# Reviewing a helical minibinder for a Tannerella Rieske domain-containing protein

This site on a Rieske domain-containing protein from Tannerella posed a mixed chemical problem. It lay largely in loops, where hydrophobic side chains sat beside aspartates and exposed backbone, so a binder had to cover greasy patches without leaving polar groups unpaired. Every structure and binding effect described here was computed, not measured.

Target sequence: MTRRLHTLLLAAALLLTIAACTEKNPIDNYPVALRLDLTFSDKALRTTPSAATYTRHSHPLNNAYRAFGFGGVLVVHGIDGEYYAFDLACPHENLRSVLIEPDADVIYAICPQCGTKYLINDGSGAVVEGPSRHGLKRYNVGREGVSTLVVYN

Starting 64-residue binder: SWRIIIYYKTIRIIKEMKKNIKILKRAIKKTKNKRIRKRLRKQLRKSIIRYHIEIQINIKILEA

Backbone model:
Amino acid sequence: MTRRLHTLLLAAALLLTIAACTEKNPIDNYPVALRLDLTFSDKALRTTPSAATYTRHSHPLNNAYRAFGFGGVLVVHGIDGEYYAFDLACPHENLRSVLIEPDADVIYAICPQCGTKYLINDGSGAVVEGPSRHGLKRYNVGREGVSTLVVYN
Amino acid sequence: SWRIIIYYKTIRIIKEMKKNIKILKRAIKKTKNKRIRKRLRKQLRKSIIRYHIEIQINIKILEA
Repeated sequence: MTRRLHTLLLAAALLLTIAACTEKNPIDNYPVALRLDLTFSDKALRTTPSAATYTRHSHPLNNAYRAFGFGGVLVVHGIDGEYYAFDLACPHENLRSVLIEPDADVIYAICPQCGTKYLINDGSGAVVEGPSRHGLKRYNVGREGVSTLVVYN
Repeated sequence: SWRIIIYYKTIRIIKEMKKNIKILKRAIKKTKNKRIRKRLRKQLRKSIIRYHIEIQINIKILEA
């Protein structure tokens, strides 16, 4: 009894600590579905570093751009040659209208309202400095053939 | 010729990678946050590996 109770308590304590380390991003879950043509419409993303933003105000709702998440989608072609994607909404402000802005070197993105700086080049969205307690909301990027990126959640 | 076109494109890629490595090195020097510096160093290592691969491709093109 006592050993089994200690083992169960230790297992429960471990499970509780794991759950406490996985904080939820405050940005609401909205669908993301983008097909990016690197040979034509989205060719600006071929160079490194580069970033492109996708919102319903900047891009049409069509077969390629089907869903833009909560605030929109930021796509990054990192210096490491990988593609990363984030929601454009600042997690601290948590408004569909307050969008992060990538810097010229595409290392960071900055919220114009609260000033939080986020690391975007490695795909983490991690808070570098500023008031946000959460990193950027991340989305998946896949390849379809040699010239098409698929951004999804 | 196709060799000249590919050689020229490879040179452009290599120049871009050298510039980008300098950008990462500068960002590493400027950051005070240890966790962020570690992430940028990981990015730098990945970028250096990619740079060496492109050098090998360029050498192979010249040898053909």

The binder's first helix lay against target T48, I79 and I107, and its second against target D80, L119 and D122. Each variant was made from and compared with the baseline, the best design up to that point. All replacements were in the binder.

## 1. K46E+R50K

On helix 2, K46 formed a salt bridge with target D80, and R50 hydrogen-bonded to the backbone of target I79 and D80. With K46E+R50K, predicted affinity fell. E46 made no lasting contact, and K50 only grazed D80. Charge repulsion and lost backbone bonds may both have contributed.

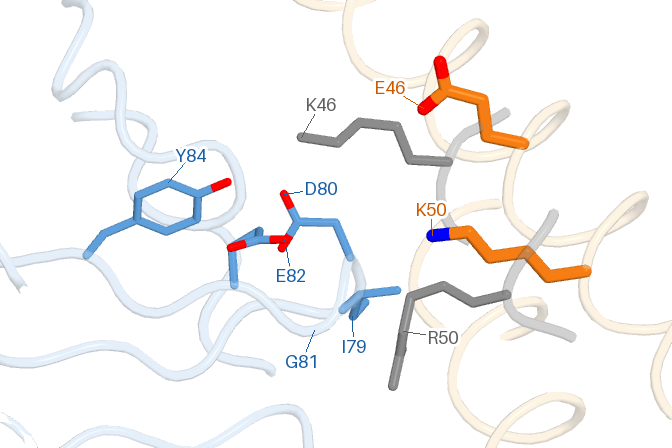
K46E+R50K near target I79, D80 and G81, with old side chains gray, new ones orange and target residues blue. Dashes in these pictures mark polar contacts in a single prediction; some don't hold up in repeat predictions, and the text doesn't count them.

## 2. R39N+R50I

This variant replaced two helix 2 arginines: R39, which touched target L119 and paired with D122, and R50, beside target D80. Predicted affinity was far lower. The binder could not be placed reliably, perhaps because neither shorter, neutral side chain could reproduce those contacts.

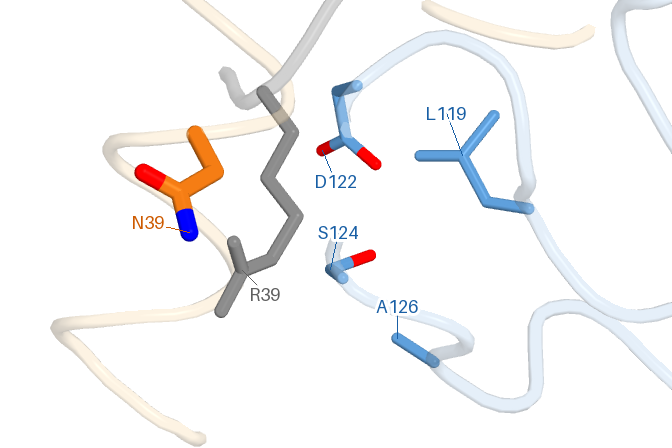
R39N with target L119, D122, S124 and A126.

## 3. N20T+L40K

N20, on helix 1, hydrogen-bonded to target T48 and touched I79, while L40, on helix 2, skimmed target I107, Y108 and L119. N20T+L40K ranked far worse, with no dependable binding geometry. Threonine may have lacked reach, and lysine brought charge toward a hydrophobic patch.

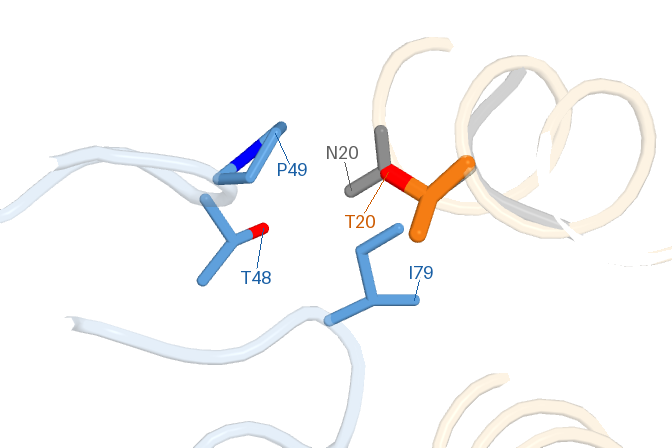
N20T laid onto the baseline pose, near target T48, P49 and I79.

## 4. R39N+R50T

The arginines facing target D122 and D80 became asparagine and threonine. Predicted binding was greatly reduced, and the binder's position was uncertain. Alongside N39, a small polar residue at position 50 apparently served no better than isoleucine.

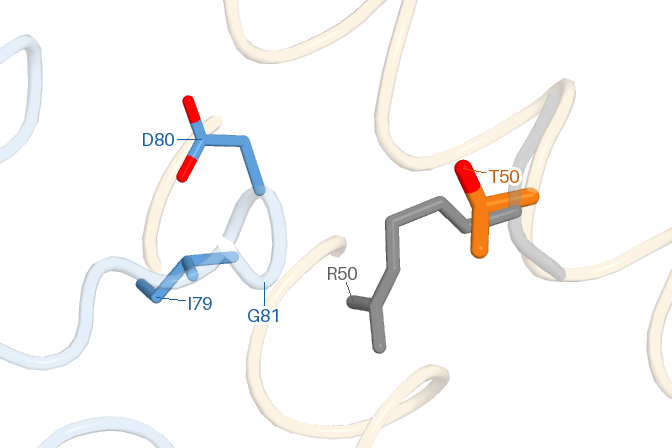
R50T laid onto the baseline pose, near target I79, D80 and G81.

## 5. I23Y+R26Y

On helix 1, tyrosines replaced I23, which rested against target I79, D105 and I107, and R26, which had no stable partner. Predicted affinity fell sharply, and no reliable complex emerged. A ring at position 23 may have crowded the patch, though R26Y could also have mattered.

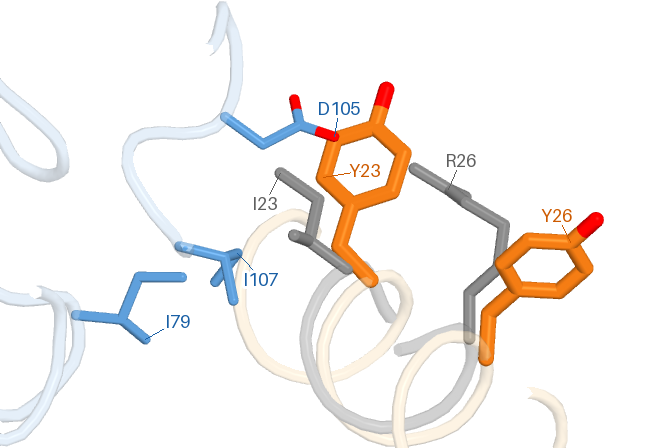
I23Y+R26Y laid onto the baseline pose, near target I79, D105 and I107.

## 6. I23V+R50M

I23V shortened the side chain against target I79, and R50M removed the group bonding to the target backbone. The variant ranked worse. V23 kept target D105 and I107 but lost I79, while M50 touched target D80 without hydrogen bonds. Binder E16 and N20 also lost bonds to target T48, suggesting a generally looser fit.

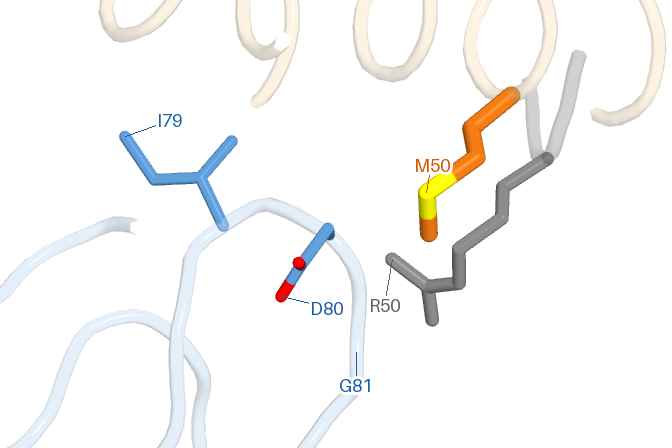
R50M with target I79, D80 and G81.

## 7. N20W+R39N

Here tryptophan replaced N20, a partner of target T48, and asparagine replaced R39, the partner of target D122. Predicted affinity was much lower, with no trustworthy placement. Excess bulk, a missing salt bridge or both could have been responsible.

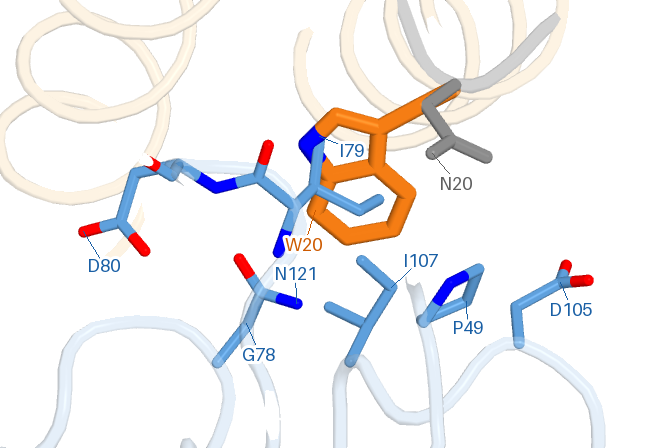
N20W laid onto the baseline pose, near target P49, I79 and I107.

## 8. Q43L+R50Y

Helix 2's Q43 hydrogen-bonded to target D80 and N121, and R50 held the nearby target backbone. Q43L+R50Y reduced predicted binding. L43 lay against target D80, N121 and D122, but Y50 only brushed target D80 and E82. Binder S47 and E16 also lost hydrogen bonds, so the new packing probably failed to repay the polar losses.

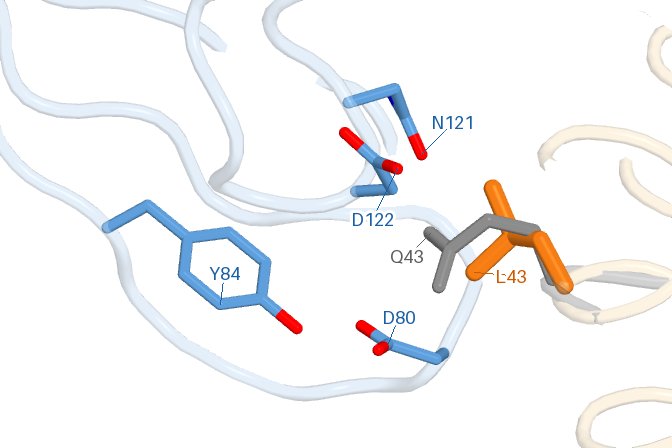
Q43L with target D80, Y84, N121 and D122.

## 9. R12F+Y51H

Neither R12 on helix 1 nor Y51 on helix 2 consistently reached the target. With R12F+Y51H, predicted affinity rose, and this became the baseline. F12 lightly touched target T47, and H51 target T48 and I79, contacts too faint to explain the gain. The helices may have settled differently: binder K19 gained a bond to target T48's backbone and I23 reached target P49, although R50 lost a backbone bond.

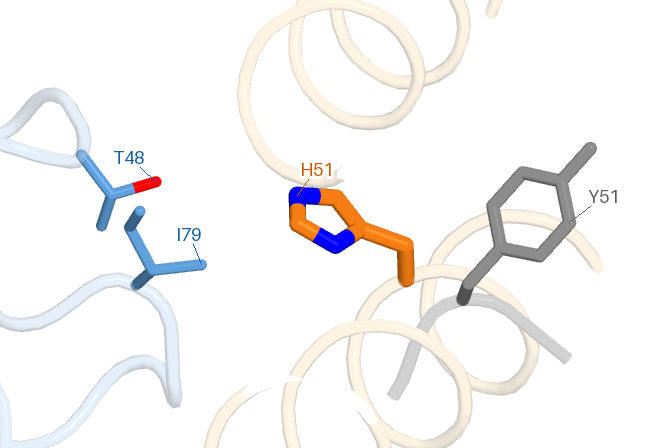
Y51H with target T48 and I79.

## 10. A27F+Q43H

A27, on helix 1, grazed target I107 and Y108, while Q43 bonded to target N121. Predicted affinity was lower for A27F+Q43H. H43 kept the N121 bonds and F27 met target D105, I107 and Y108, but binder I23 lost target P49 and I79. The larger residues may have gained contacts by displacing others.

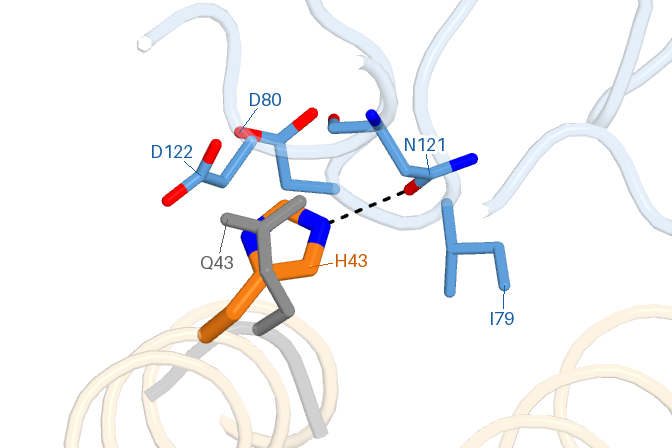
Q43H with target I79, D80, N121 and D122.

## 11. N20I+I36K

N20I removed an amide bonded to target T48, and I36K charged a helix 2 position resting on target V128. Predicted affinity fell steeply, leaving the arrangement unresolved. Both plausibly mismatched their surroundings, since isoleucine's side chain cannot hydrogen-bond and lysine is costly to bury.

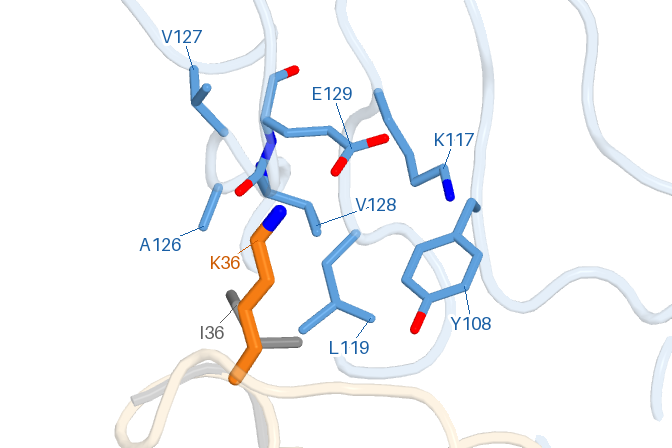
I36K laid onto the baseline pose, near target Y108, L119 and V128.

## 12. R39H+R50L

R39 still paired with target D122, and R50 now bonded to target T48 and the I79 backbone. R39H+R50L ranked far worse. H39 bonded to target N121 and touched D122 without a salt bridge, L50 had no persistent contact, and binder Q43 lost several. Helix 2's hold probably weakened along its length.

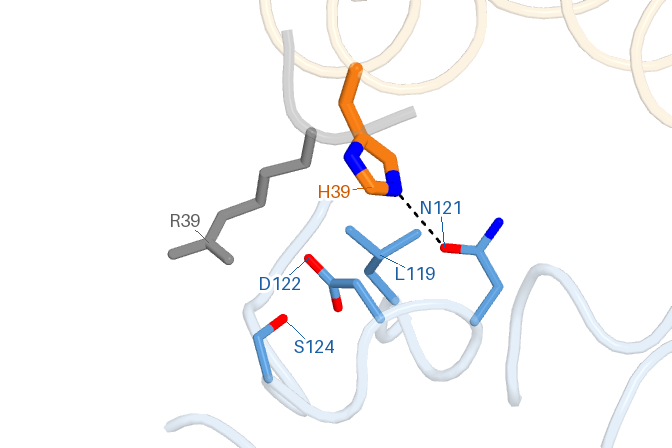
R39H with target L119, N121, D122 and S124.

## 13. T31E+Q43L

T31, in the binder's connecting loop, scarcely reached target Y108, and Q43 bonded to target N121. Predicted binding was improved by T31E+Q43L, which became the baseline. E31 hydrogen-bonded to Y108, and L43 nestled against target D80, N121 and D122. Glutamate's reach may have helped, but neither replacement was isolated, and Q43L had accompanied a loss in variant 8.

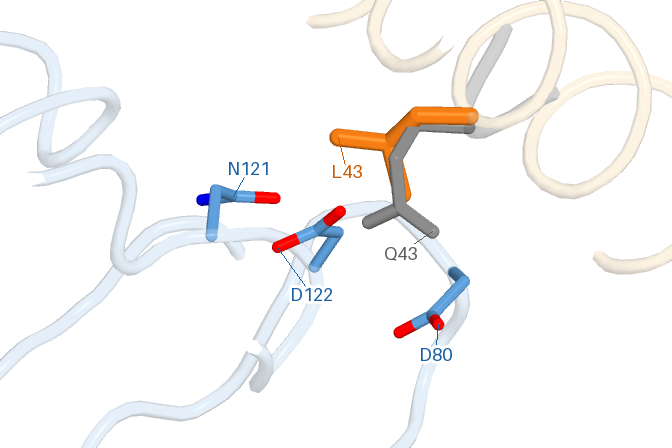
Q43L with target D80, N121 and D122.

## 14. F12Y+R50Y

Tyrosines replaced F12, now against target T47, and R50, bonded to target T48 and I79. Predicted binding was essentially unchanged, so the baseline stayed. Y12 kept the T47 contact, and Y50 covered target D80 and G81. In this setting, ring packing may have offset arginine's lost hydrogen bonds.

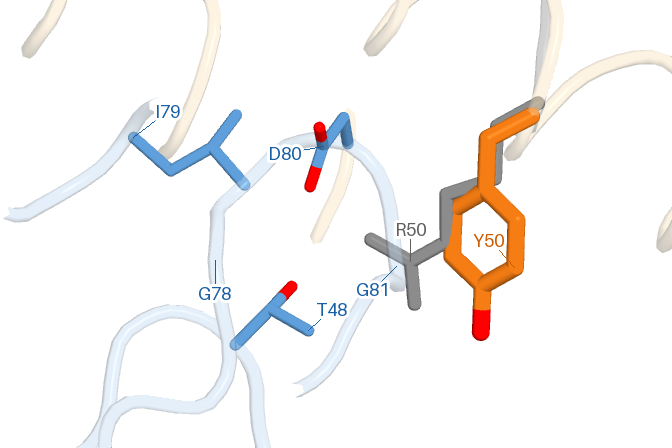
R50Y with target T48, I79, D80 and G81.

## 15. E16Y+A27M

On helix 1, E16 bonded to both the side chain and backbone of target T48, and A27 skimmed target I107 and Y108. E16Y+A27M gave much lower predicted affinity and no credible placement. Losing the carboxylate or adding bulk at either position could have unseated the helix.

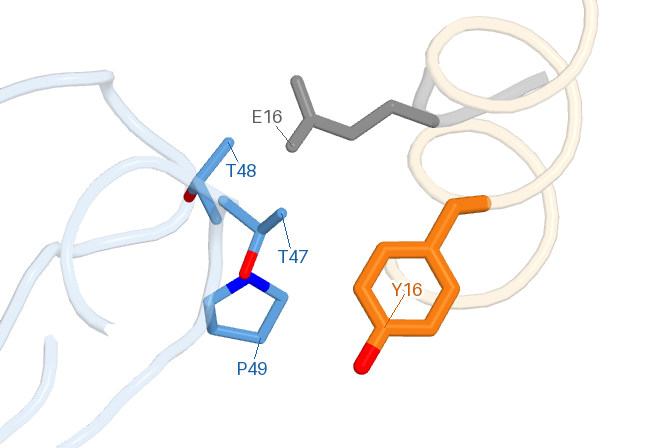
E16Y laid onto the baseline pose, near target T47, T48 and P49.

## 16. E16N+R39S

Shorter, neutral residues replaced E16, at target T48, and R39, at target L119 and D122. Predicted binding was strongly reduced. N16 retained only the backbone bond, S39 hardly reached its neighbors, and binder N33 lost its bond to target V128. Two separate anchors probably weakened together.

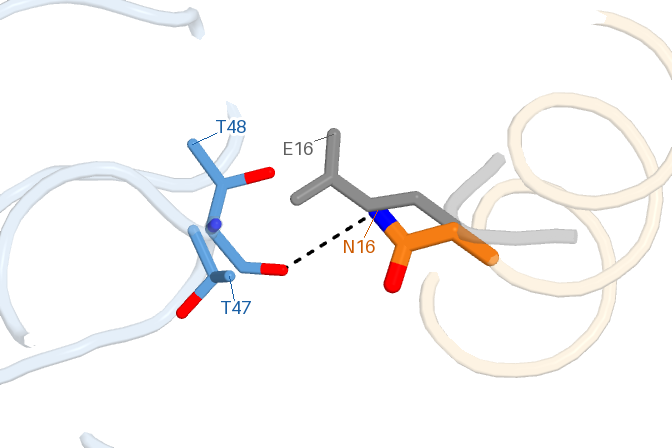
E16N with target T47 and T48.

## 17. S47G+R50Y

Binder S47 and R50, a turn apart on helix 2, both bonded to target I79's backbone. Predicted affinity was higher with S47G+R50Y, making it the baseline. G47 made only glancing contact, Y50 lay over target D80 and G81, and binder H51 gained a bond to target T48. Since R50Y had appeared earlier without a gain, glycine may have made room for a closer fit, though it was never tried alone.

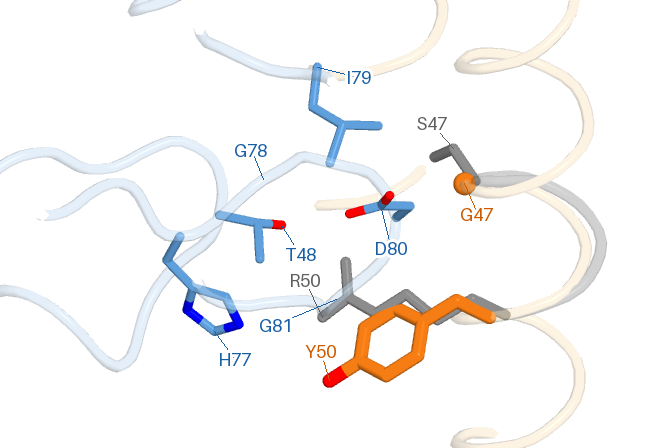
S47G+R50Y with target T48, I79, D80 and G81.

## 18. E16T+E31V

This variant shortened E16, which engaged target T47 and T48, and E31, which bonded to target Y108. It ranked worse. T16 and V31 merely brushed the target, and binder K19 and N20 lost their bonds to the T48 backbone. Reach and hydrogen bonding likely mattered at one or both positions.

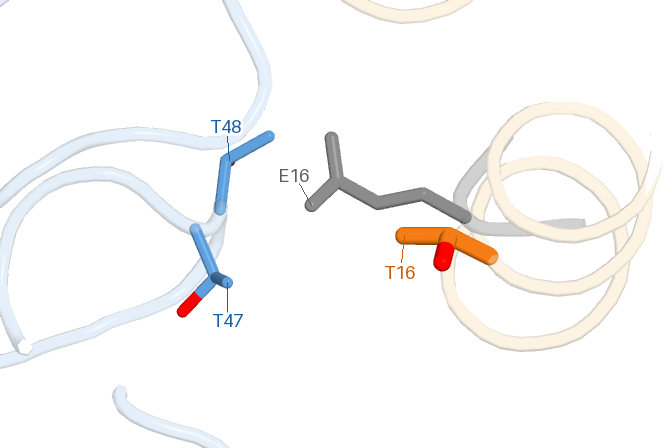
E16T with target T47 and T48.

## 19. I23V+G47L

I23 sat against target P49, D105 and I107, and G47 lay near target I79 and D80. After I23V+G47L, predicted affinity fell a long way. V23 kept only D105, and although L47 reached I79, binder F12 and E16 lost contact with target T47. Leucine may have wedged the surfaces apart while valine underfilled its patch.

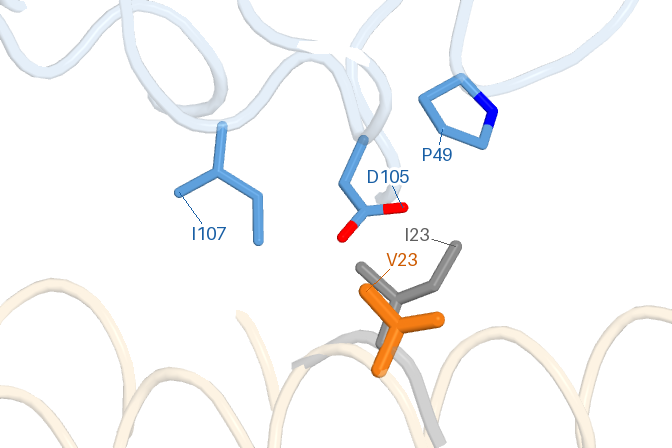
I23V with target P49, D105 and I107.

## The final design and what the target wants

Variant 17 was the best overall, carrying R12F+T31E+Q43L+S47G+R50Y+Y51H. It ranked far better than the start, and its interface was predicted with confidence.

Final sequence: SWRIIIYYKTIFIIKEMKKNIKILKRAIKKEKNKRIRKRLRKLLRKGIIYHHIEIQINIKILEA

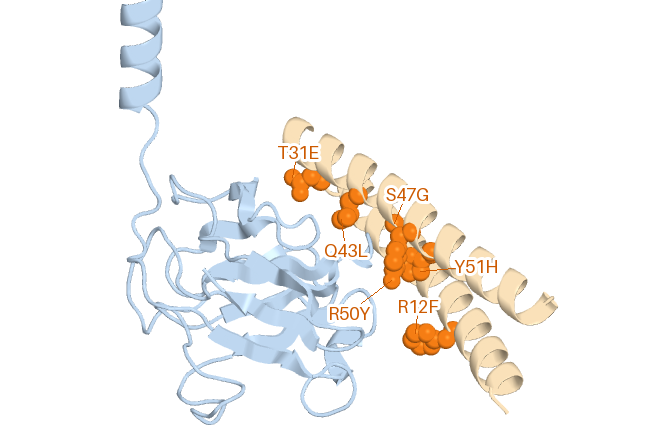
The final complex, with the target pale blue, the binder pale orange and side chains that differ from the start as orange spheres.

Because replacements came in pairs, preferences at single positions remained inferences. On helix 1, the predictions favored hydrogen-bonding E16, K19 and N20 around target T48, an aromatic residue at position 12 beside target T47, and isoleucine at 23 against target P49 and I107. In the binder's loop, polar E31 and N33 reached target Y108 and the V128 backbone.

On helix 2, they favored hydrophobic I36 against target L119 and V128, with positive R39 and K46 opposite target D122 and D80. Around the target's I79–G81 loop, the preferred combination was leucine at binder position 43, glycine at 47, tyrosine at 50 and histidine at 51. Arginine also served at 50, and L43 with Y50 had fared worse in the starting background, so context mattered.

The predictions disfavored variants that shortened binder E16 or R39, replaced N20, resized I23, enlarged A27 or G47, put lysine at 36 or 40, or set an acid at 46 opposite target D80.